Client: What chemical problem does this site pose for a binder?

Consultant: It mixes greasy helical surfaces with acidic and basic side chains and exposed loop backbone. A binder has to cover the nonpolar parts while satisfying the polar groups it hides from water. The target is a vacuolar sorting protein 9 domain-containing protein from Hamiltosporidium.

Client: The target's sequence is: MLYSWIESEHLEIKLDTCILNNSLINFSKLPFYRTPTEKINCYMKHIKFCYKEIGIEKGAEEILPILIYSIIKSDIHNVYIEKLFMNYYKHKNFNRCQHNCTHLNNNFLNFVEPKEICDCLDECMNNYNETTYYLALLDTAISFIERIEFKSLNISREEYNAFIDQKIISFKEPNKIIEISSQKDNKISKIIKYFRKQK

The starting nanobody is: QVKLEESGGGLVQAGGSLRLSCAASGSTSSLRIMGWFRQAPGKEREFVADILLAAGLTYYADSVKGRFTIYRDNYKNTVYLQMNSLKPEDTAVYYCNALDYSGGLSYWGQGTQVTVSS

Computed backbone of the complex, before any changes:
């Protein structure tokens, strides 16, 4: 990845680097889960772990740099595609109660019942809203990575240019967009940029 | 350059309500998130609430959930904090915050004092 040289100090992250890097072991598994429920759970577990480490009274300003770092350092292939997949199917997870509530399973899928709302439905709605919020944060983090400049980071212009030039030289000639998705360093960044143009 | 201007602070009795406003001016089209933090004397600044300007999705600190409501205007350059059932523990300077992650910049207001008398 073009930005693999970015470290926690460039993003002004105060959390211990060892804690931060250990959290990525589970987050890096995201592309290997097959179902949207499993992927959403993987992501939500990561974000909740990060909140636990930085403090319960923290908001988007504190969590977004950590999420940006996580994306950069986990080297997840096609994180934009993972986000699209989770976001598209999040409402289908809402329609499937995580509890074995007979009323919700039989009635909610058909929408033919009823006036009674069980406590399980309220919990499912809260989980859906929470998931929606954190997927929006993931999209925001991806957008930041797409638009990184030297002024986006806590770094001098000279250092930024030196890191970028060194990375470009090591990549040689990555002009093809789709063919080389198995090569990690420069082609993945261009594939991600190509897919972002489809927005 | 973005400028944030808070208003609506003041003195209120416990159990009362206040509405804070934060108006963003200048180059506001790249702002993504606006929110509120507060700082009591001798304490660290703590998160209160924020809102994703495009989607309108909100997030609250546990200490204010159910009592405070954050919302935005239709032009997405002003945010409000409706504070109900105020407690003496809510006494602090409240700061508006705006995040522009396309440029990596965070903007802060000058703060507005909220004092809740017992």
């Amino acid at each position: 990845m073009l930005y693999s040289w970015i470290e926690s100090e460039h993003l002004e992250i105060k959390l211990d680097t060892c804690i931060l890097n250990n959290s990525l072991i589970n987050f890096s598994k995201l592309p290997f889960y097959r179902t949207p429920t499993e992927k959403i759970n993987c992501y939500m577990k990561h974000i909740k772990f990060c909140y636990k480490e930085i403090g319960i009274e923290k908001g988007a300003e504190e969590i977004l740099p950590i999420l940006i770092y996580s994306i950069i350092k986990s080297d997840i292939h096609n994180v934009y595609i993972e986000k699209l997949f989770m976001n598209y199917y999040k409402h289908k997870n809402f329609n499937r109660c995580q509890h074995n509530c007979t009323h919700l399973n039989n009635n909610f899928l058909n929408f033919v019942e009823p006036k009674e709302i069980c406590d399980c439905l309220d919990e499912c709605m809260n989980n859906y809203n929470e998931t929606t919020y954190y997927l929006a944060l993931l999209d925001t983090a991806i957008s930041f990575i797409e638009r990184i400049e030297f002024k986006s980071l806590n770094i001098s212009r000279e250092e930024y240019n030196a890191f970028i030039d060194q990375k470009i030289i090591s990549f040689k000639e990555p002009n093809k967009i789709i063919e080389i998705s198995s090569q990690k360093d420069n082609k993945i960044s261009k594939i991600i940029k190509y897919f972002r143009k489809q927005k | 350059q973005v400028k944030l201007e808070e208003s609506g602070g003041g003195l209120v009795q416990a159990g009362g309500s206040l509405r804070l406003s934060c108006a963003a001016s200048g180059s506001t089209s790249s702002l993504r998130i606006m929110g509120w933090f507060r700082q009591a004397p001798g304490k660290e600044r703590e998160f209160v609430a924020d809102i994703l300007l495009a989607a309108g999705l909100t997030y609250y600190a546990d200490s204010v959930k159910g009592r405070f409501t954050i919302y935005r205007d239709n032009y997405k350059n002003t945010v409000y904090l409706q504070m109900n059932s105020l407690k003496p523990e809510d006494t602090a300077v409240y700061y508006c915050n705006a995040l522009d992650y396309s440029g990596g910049l965070s903007y802060w207001g000058q703060g507005t004092q909220v004092t809740v008398s017992s």

Consultant: Numbering runs sequentially along each chain, with no antibody scheme, and every swap is in the binder. All the complexes are models, so the binding outcomes are predictions, not measurements.

Client: Is it fair to say that Y101→L with S106→R outperforms the start?

Consultant: Yes, by a large predicted margin. In CDR3, Y101 rests against target L64, I68 and F144, while leucine keeps only F144. Arginine replaces serine's hydrogen bond to target E61 with a salt bridge, packing and a bond to its backbone. That suits an acidic patch, but the swaps arrive together, so neither can claim the credit. Both enter the working design.

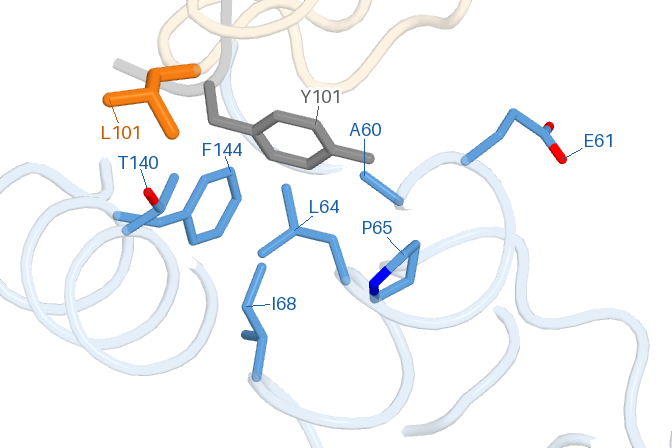
Y101→L near target L64, I68 and F144, with the old side chain gray, the new one orange and target residues blue. Here and below, any dashes link polar atoms that lie close in one sampled model; some don't hold up in repeat predictions, and the text doesn't count them.

Client: Would G103→A make the binder better?

Consultant: Probably not; predicted binding looks unchanged. This CDR3 glycine grazes target K151, and alanine adds only glancing contact with S152 and L153. The glycine stays.

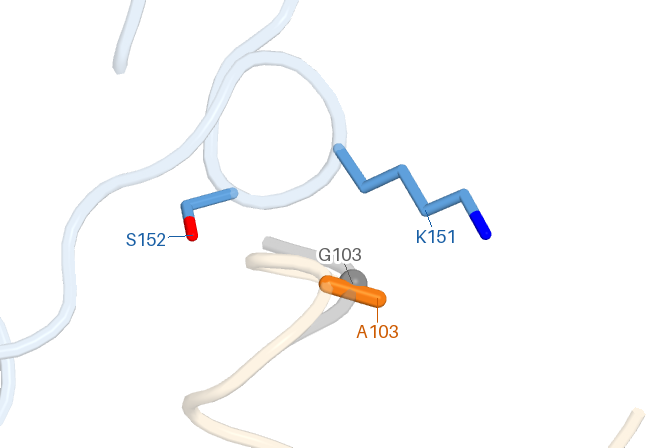
G103→A beside target K151 and S152.

Client: What do S102→A and R106→S together do to the strength of the complex?

Consultant: They weaken it in the model. Position 102 goes from brushing target K151 and S152 to hydrogen bonding with S152 through its backbone, but S106 hardly reaches target E61. Losing arginine's salt bridge is a plausible cause, though the pairing leaves that unproven. Neither is kept.

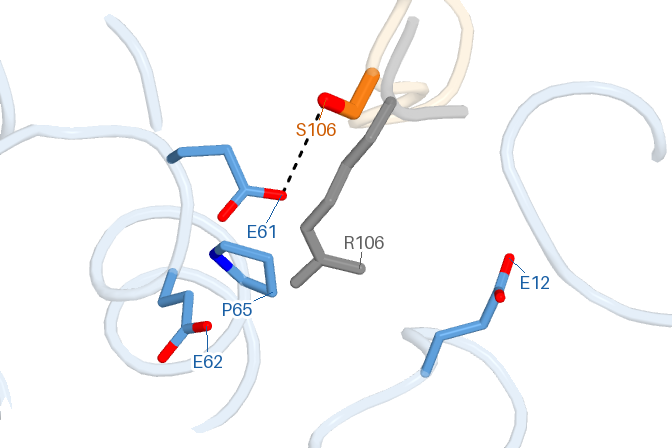
R106→S near target E12, E61 and E62.

Client: Would A55→Y bind more weakly than the working design, or more strongly?

Consultant: More strongly, the prediction says. This CDR2 alanine has no steady partner, whereas tyrosine lies against target A136 and D139 and hydrogen bonds to D139. The added reach may explain the gain, and Y55 joins the working design.

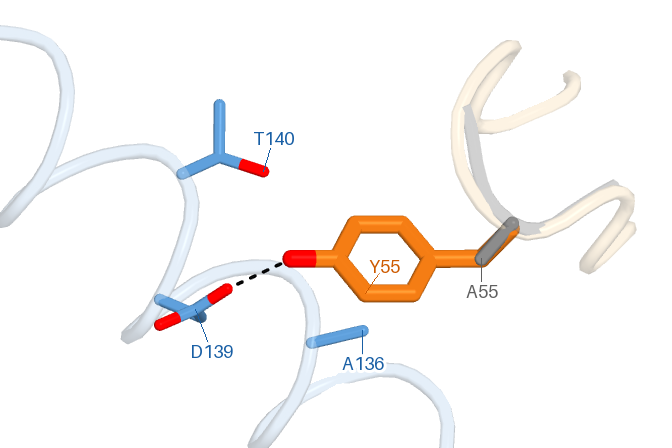
A55→Y beside target A136, D139 and T140.

Client: Should S102→T be considered a gain in binding?

Consultant: No, it is predicted to be neutral. Serine skims target E149 and S152, and threonine extends that to R147 and K151 without gripping any of them. S102 remains.

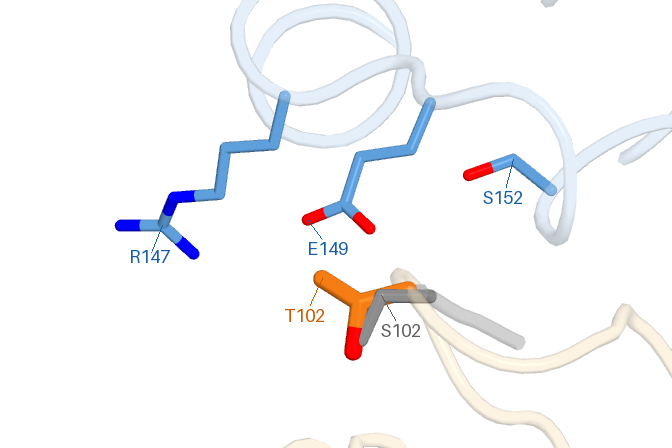
S102→T near target R147, E149 and S152.

Client: Does L57→Y outperform the working design?

Consultant: No, its computed performance is on par. In CDR2, leucine sits against target T132 and Y133. Tyrosine keeps T132 and trades Y133 for A136, while binder R32 picks up target T140. It looks like an even exchange, and L57 stays.

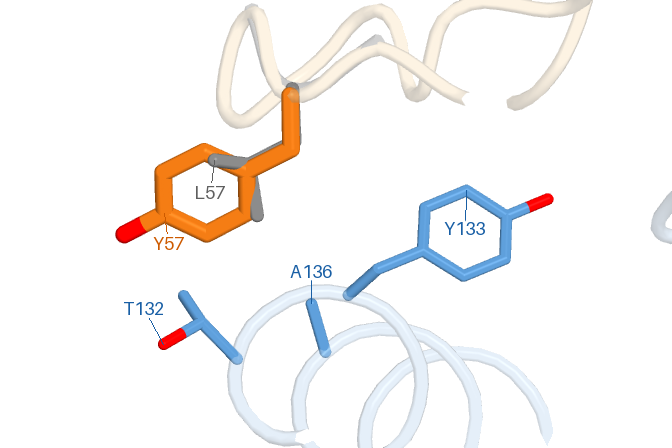
L57→Y beside target T132, Y133 and A136.

Client: Would Y59→P improve the binder?

Consultant: Probably not; predicted binding is far worse. Y59, in CDR2, lies against target K58, Y133 and Y134 and hydrogen bonds to E130. With proline, the model finds no reliable placement for the binder. Proline restricts the backbone and lacks an amide hydrogen, so it may distort this strand. It is dropped.

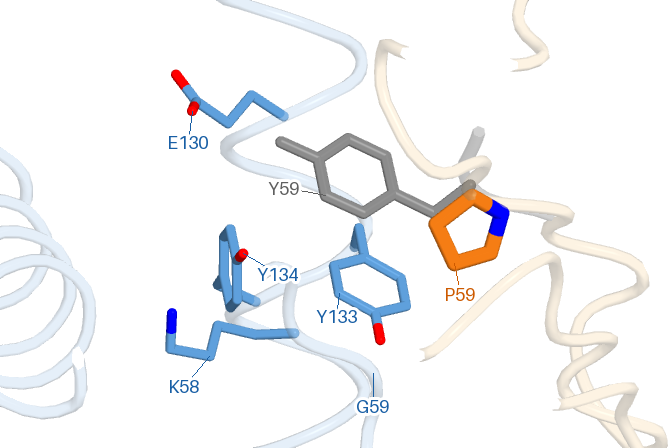
Y59→P near target K58, E130, Y133 and Y134.

Client: What does combining D50→L and L99→V do to the complex?

Consultant: It weakens it greatly in the prediction, leaving no trustworthy docking arrangement. D50, in CDR2, hydrogen bonds to the backbone of target A60 and to Y133, which a leucine side chain cannot do. L99, in CDR3, covers target A60, E61 and L64, and valine is shorter. Either swap could be responsible, and neither is kept.

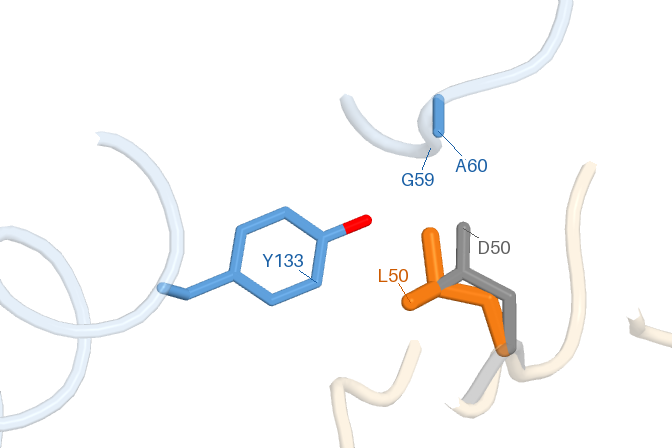
D50→L laid onto the earlier design's pose, near target G59, A60 and Y133.

Client: Would Y55→N with G103→Y bind more weakly or more strongly?

Consultant: Much more weakly, going by the model. Asparagine loses the hydrogen bond to target D139 and only grazes A136. Y103 presses against target K151, which glycine merely brushes, but the pair still falls well short and is set aside.

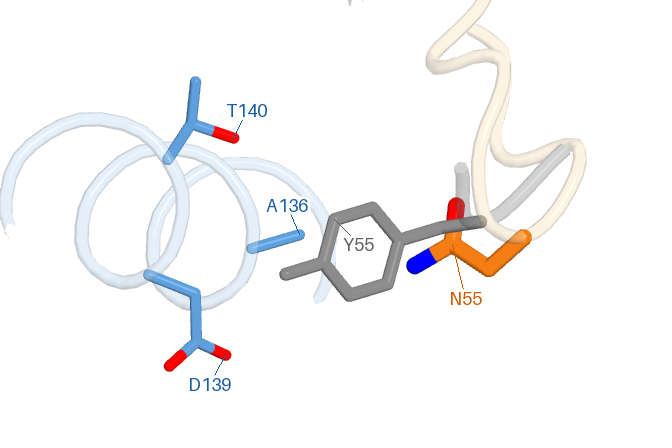
Y55→N beside target A136, D139 and T140.

Client: Does L52→S count as a gain in binding?

Consultant: No, it is a large predicted loss. This CDR2 leucine nestles against target Y133 and A136, and with serine the binder's position becomes uncertain. A small polar group probably leaves that nonpolar surface poorly covered. L52 stays.

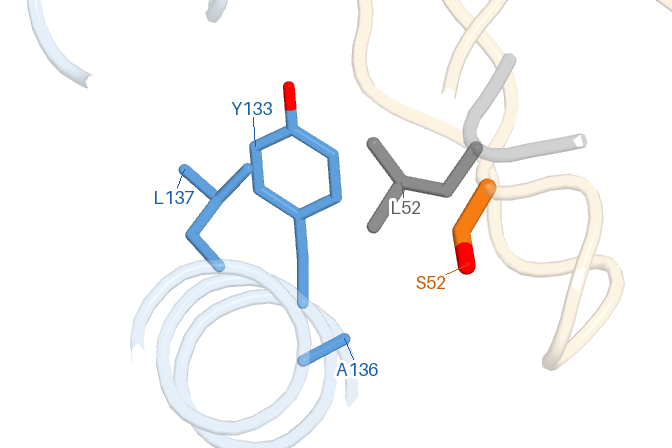
L52→S near target Y133, A136 and L137.

Client: Is it fair to say that D50→Y outperforms the working design?

Consultant: No, it is predicted to underperform badly, with no dependable model of the complex. Tyrosine can hydrogen bond, but its hydroxyl sits at the end of a bulky ring. It probably cannot reproduce aspartate's short links to target A60 and Y133. D50 is retained.

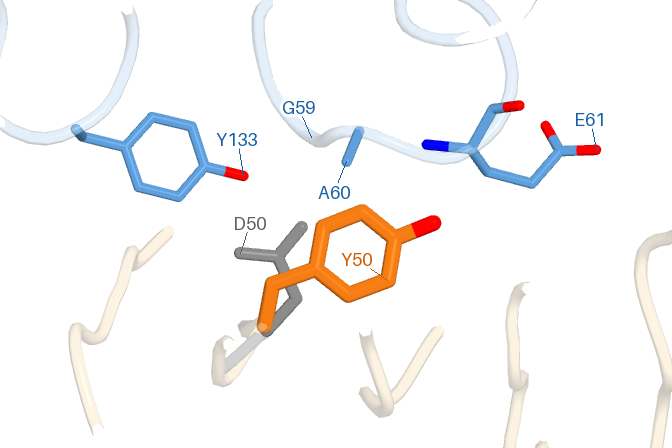
D50→Y laid onto the earlier design's pose, near target A60, E61 and Y133.

Client: Would Y55→N alone make the binder better?

Consultant: Probably not; it looks far worse in the prediction. Again the bond to target D139 disappears and A136 is only brushed. Binder Y59 also loses target Y134, while binder R32 gains target T140. This swap is thus enough for a large drop without G103→Y, and it is not kept.

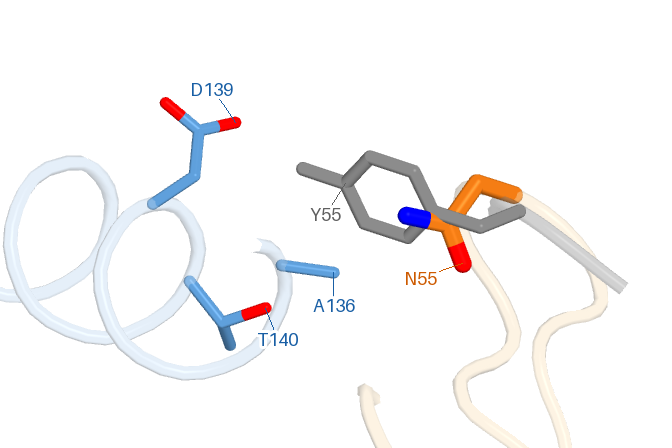
The single swap Y55→N near target A136 and D139.

Client: What does L105→N do to the strength of the complex?

Consultant: It is predicted to weaken it. This CDR3 leucine covers target P65 and F144, whereas asparagine finds no lasting partner. Binder L99 also loses target A60 and L64, and binder G104 loses its backbone bond to target K151. That suggests the leucine helps seat the whole loop, and it stays.

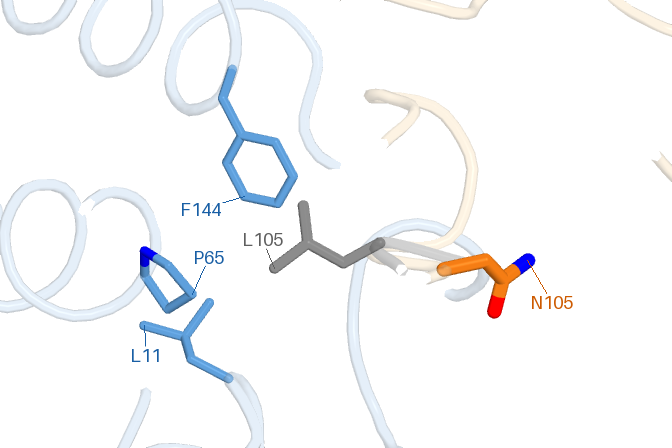
L105→N near target L11, P65 and F144.

Client: Would D50→L by itself bind more weakly or more strongly?

Consultant: Far more weakly, the model suggests, again without a credible binding position. The swap does harm even without L99→V. Since leucine and tyrosine both fare badly here, a compact polar group bonding to target A60 and Y133 seems to be what matters. Aspartate remains.

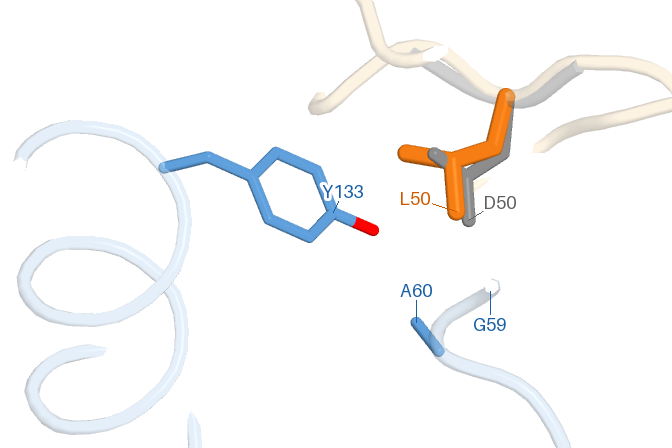
The single swap D50→L laid onto the earlier design's pose, beside target A60 and Y133.

Client: Should Y55→D be considered a gain in binding?

Consultant: No, predicted binding is about level. Like asparagine, aspartate gives up the bond to target D139 and only skims A136, yet it avoids the large drop. The contacts do not explain the difference, and tyrosine's ring and hydroxyl cannot be called essential. The working design keeps Y55.

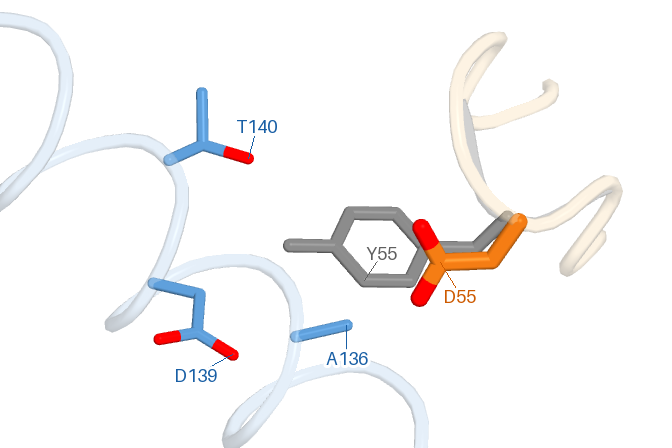
Y55→D beside target A136, D139 and T140.

Client: Does Y59→E outperform the working design?

Consultant: Yes, by a large predicted margin. Glutamate keeps contact with target K58 and Y133 but gives up Y134 and the bond to E130. Binder R32 gains target T140, binder L101 gains target R147, and binder K65 comes near the like-charged target K58. A negative charge may suit the neighborhood of K58, although E59 shows no salt bridge. The proline result therefore need not reflect the missing ring. E59 is carried forward.

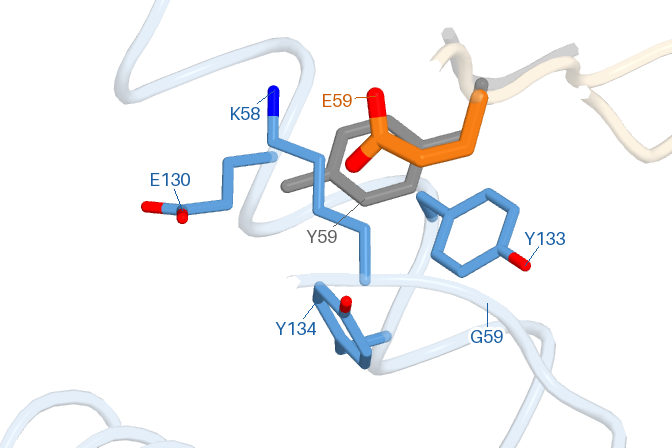
Y59→E near target K58, E130, Y133 and Y134.

Client: Which design comes out best overall?

Consultant: The one carrying A55→Y, Y59→E, Y101→L and S106→R. It is predicted to bind far better than the start, with a confidently modeled interface.

Its sequence is: QVKLEESGGGLVQAGGSLRLSCAASGSTSSLRIMGWFRQAPGKEREFVADILLAYGLTEYADSVKGRFTIYRDNYKNTVYLQMNSLKPEDTAVYYCNALDLSGGLRYWGQGTQVTVSS

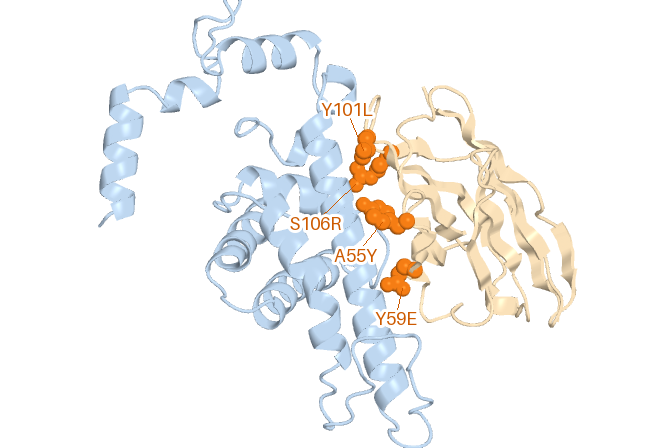
The whole final complex, with the target pale blue, the binder pale orange and the side chains that differ from the start shown as orange spheres.

Client: So what does this target want from a binder?

Consultant: The predictions favor a compact polar anchor flanked by nonpolar packing. Binder D50 bonds to target A60 and Y133, binder L52 covers target Y133 and A136, and binder L105 covers target P65 and F144. Around them, the models favor glutamate at binder position 59, near target K58, and tyrosine at 55, reaching target D139, though aspartate does about as well there. They also favor binder L101 and R106 as a pair, the leucine against target F144 and the arginine against target E61.

The swaps tried singly at binder positions 57, 102 and 103 make little predicted difference. The ones to avoid, on these models, are leucine or tyrosine at 50, serine at 52, asparagine at 55 or 105, and proline at 59.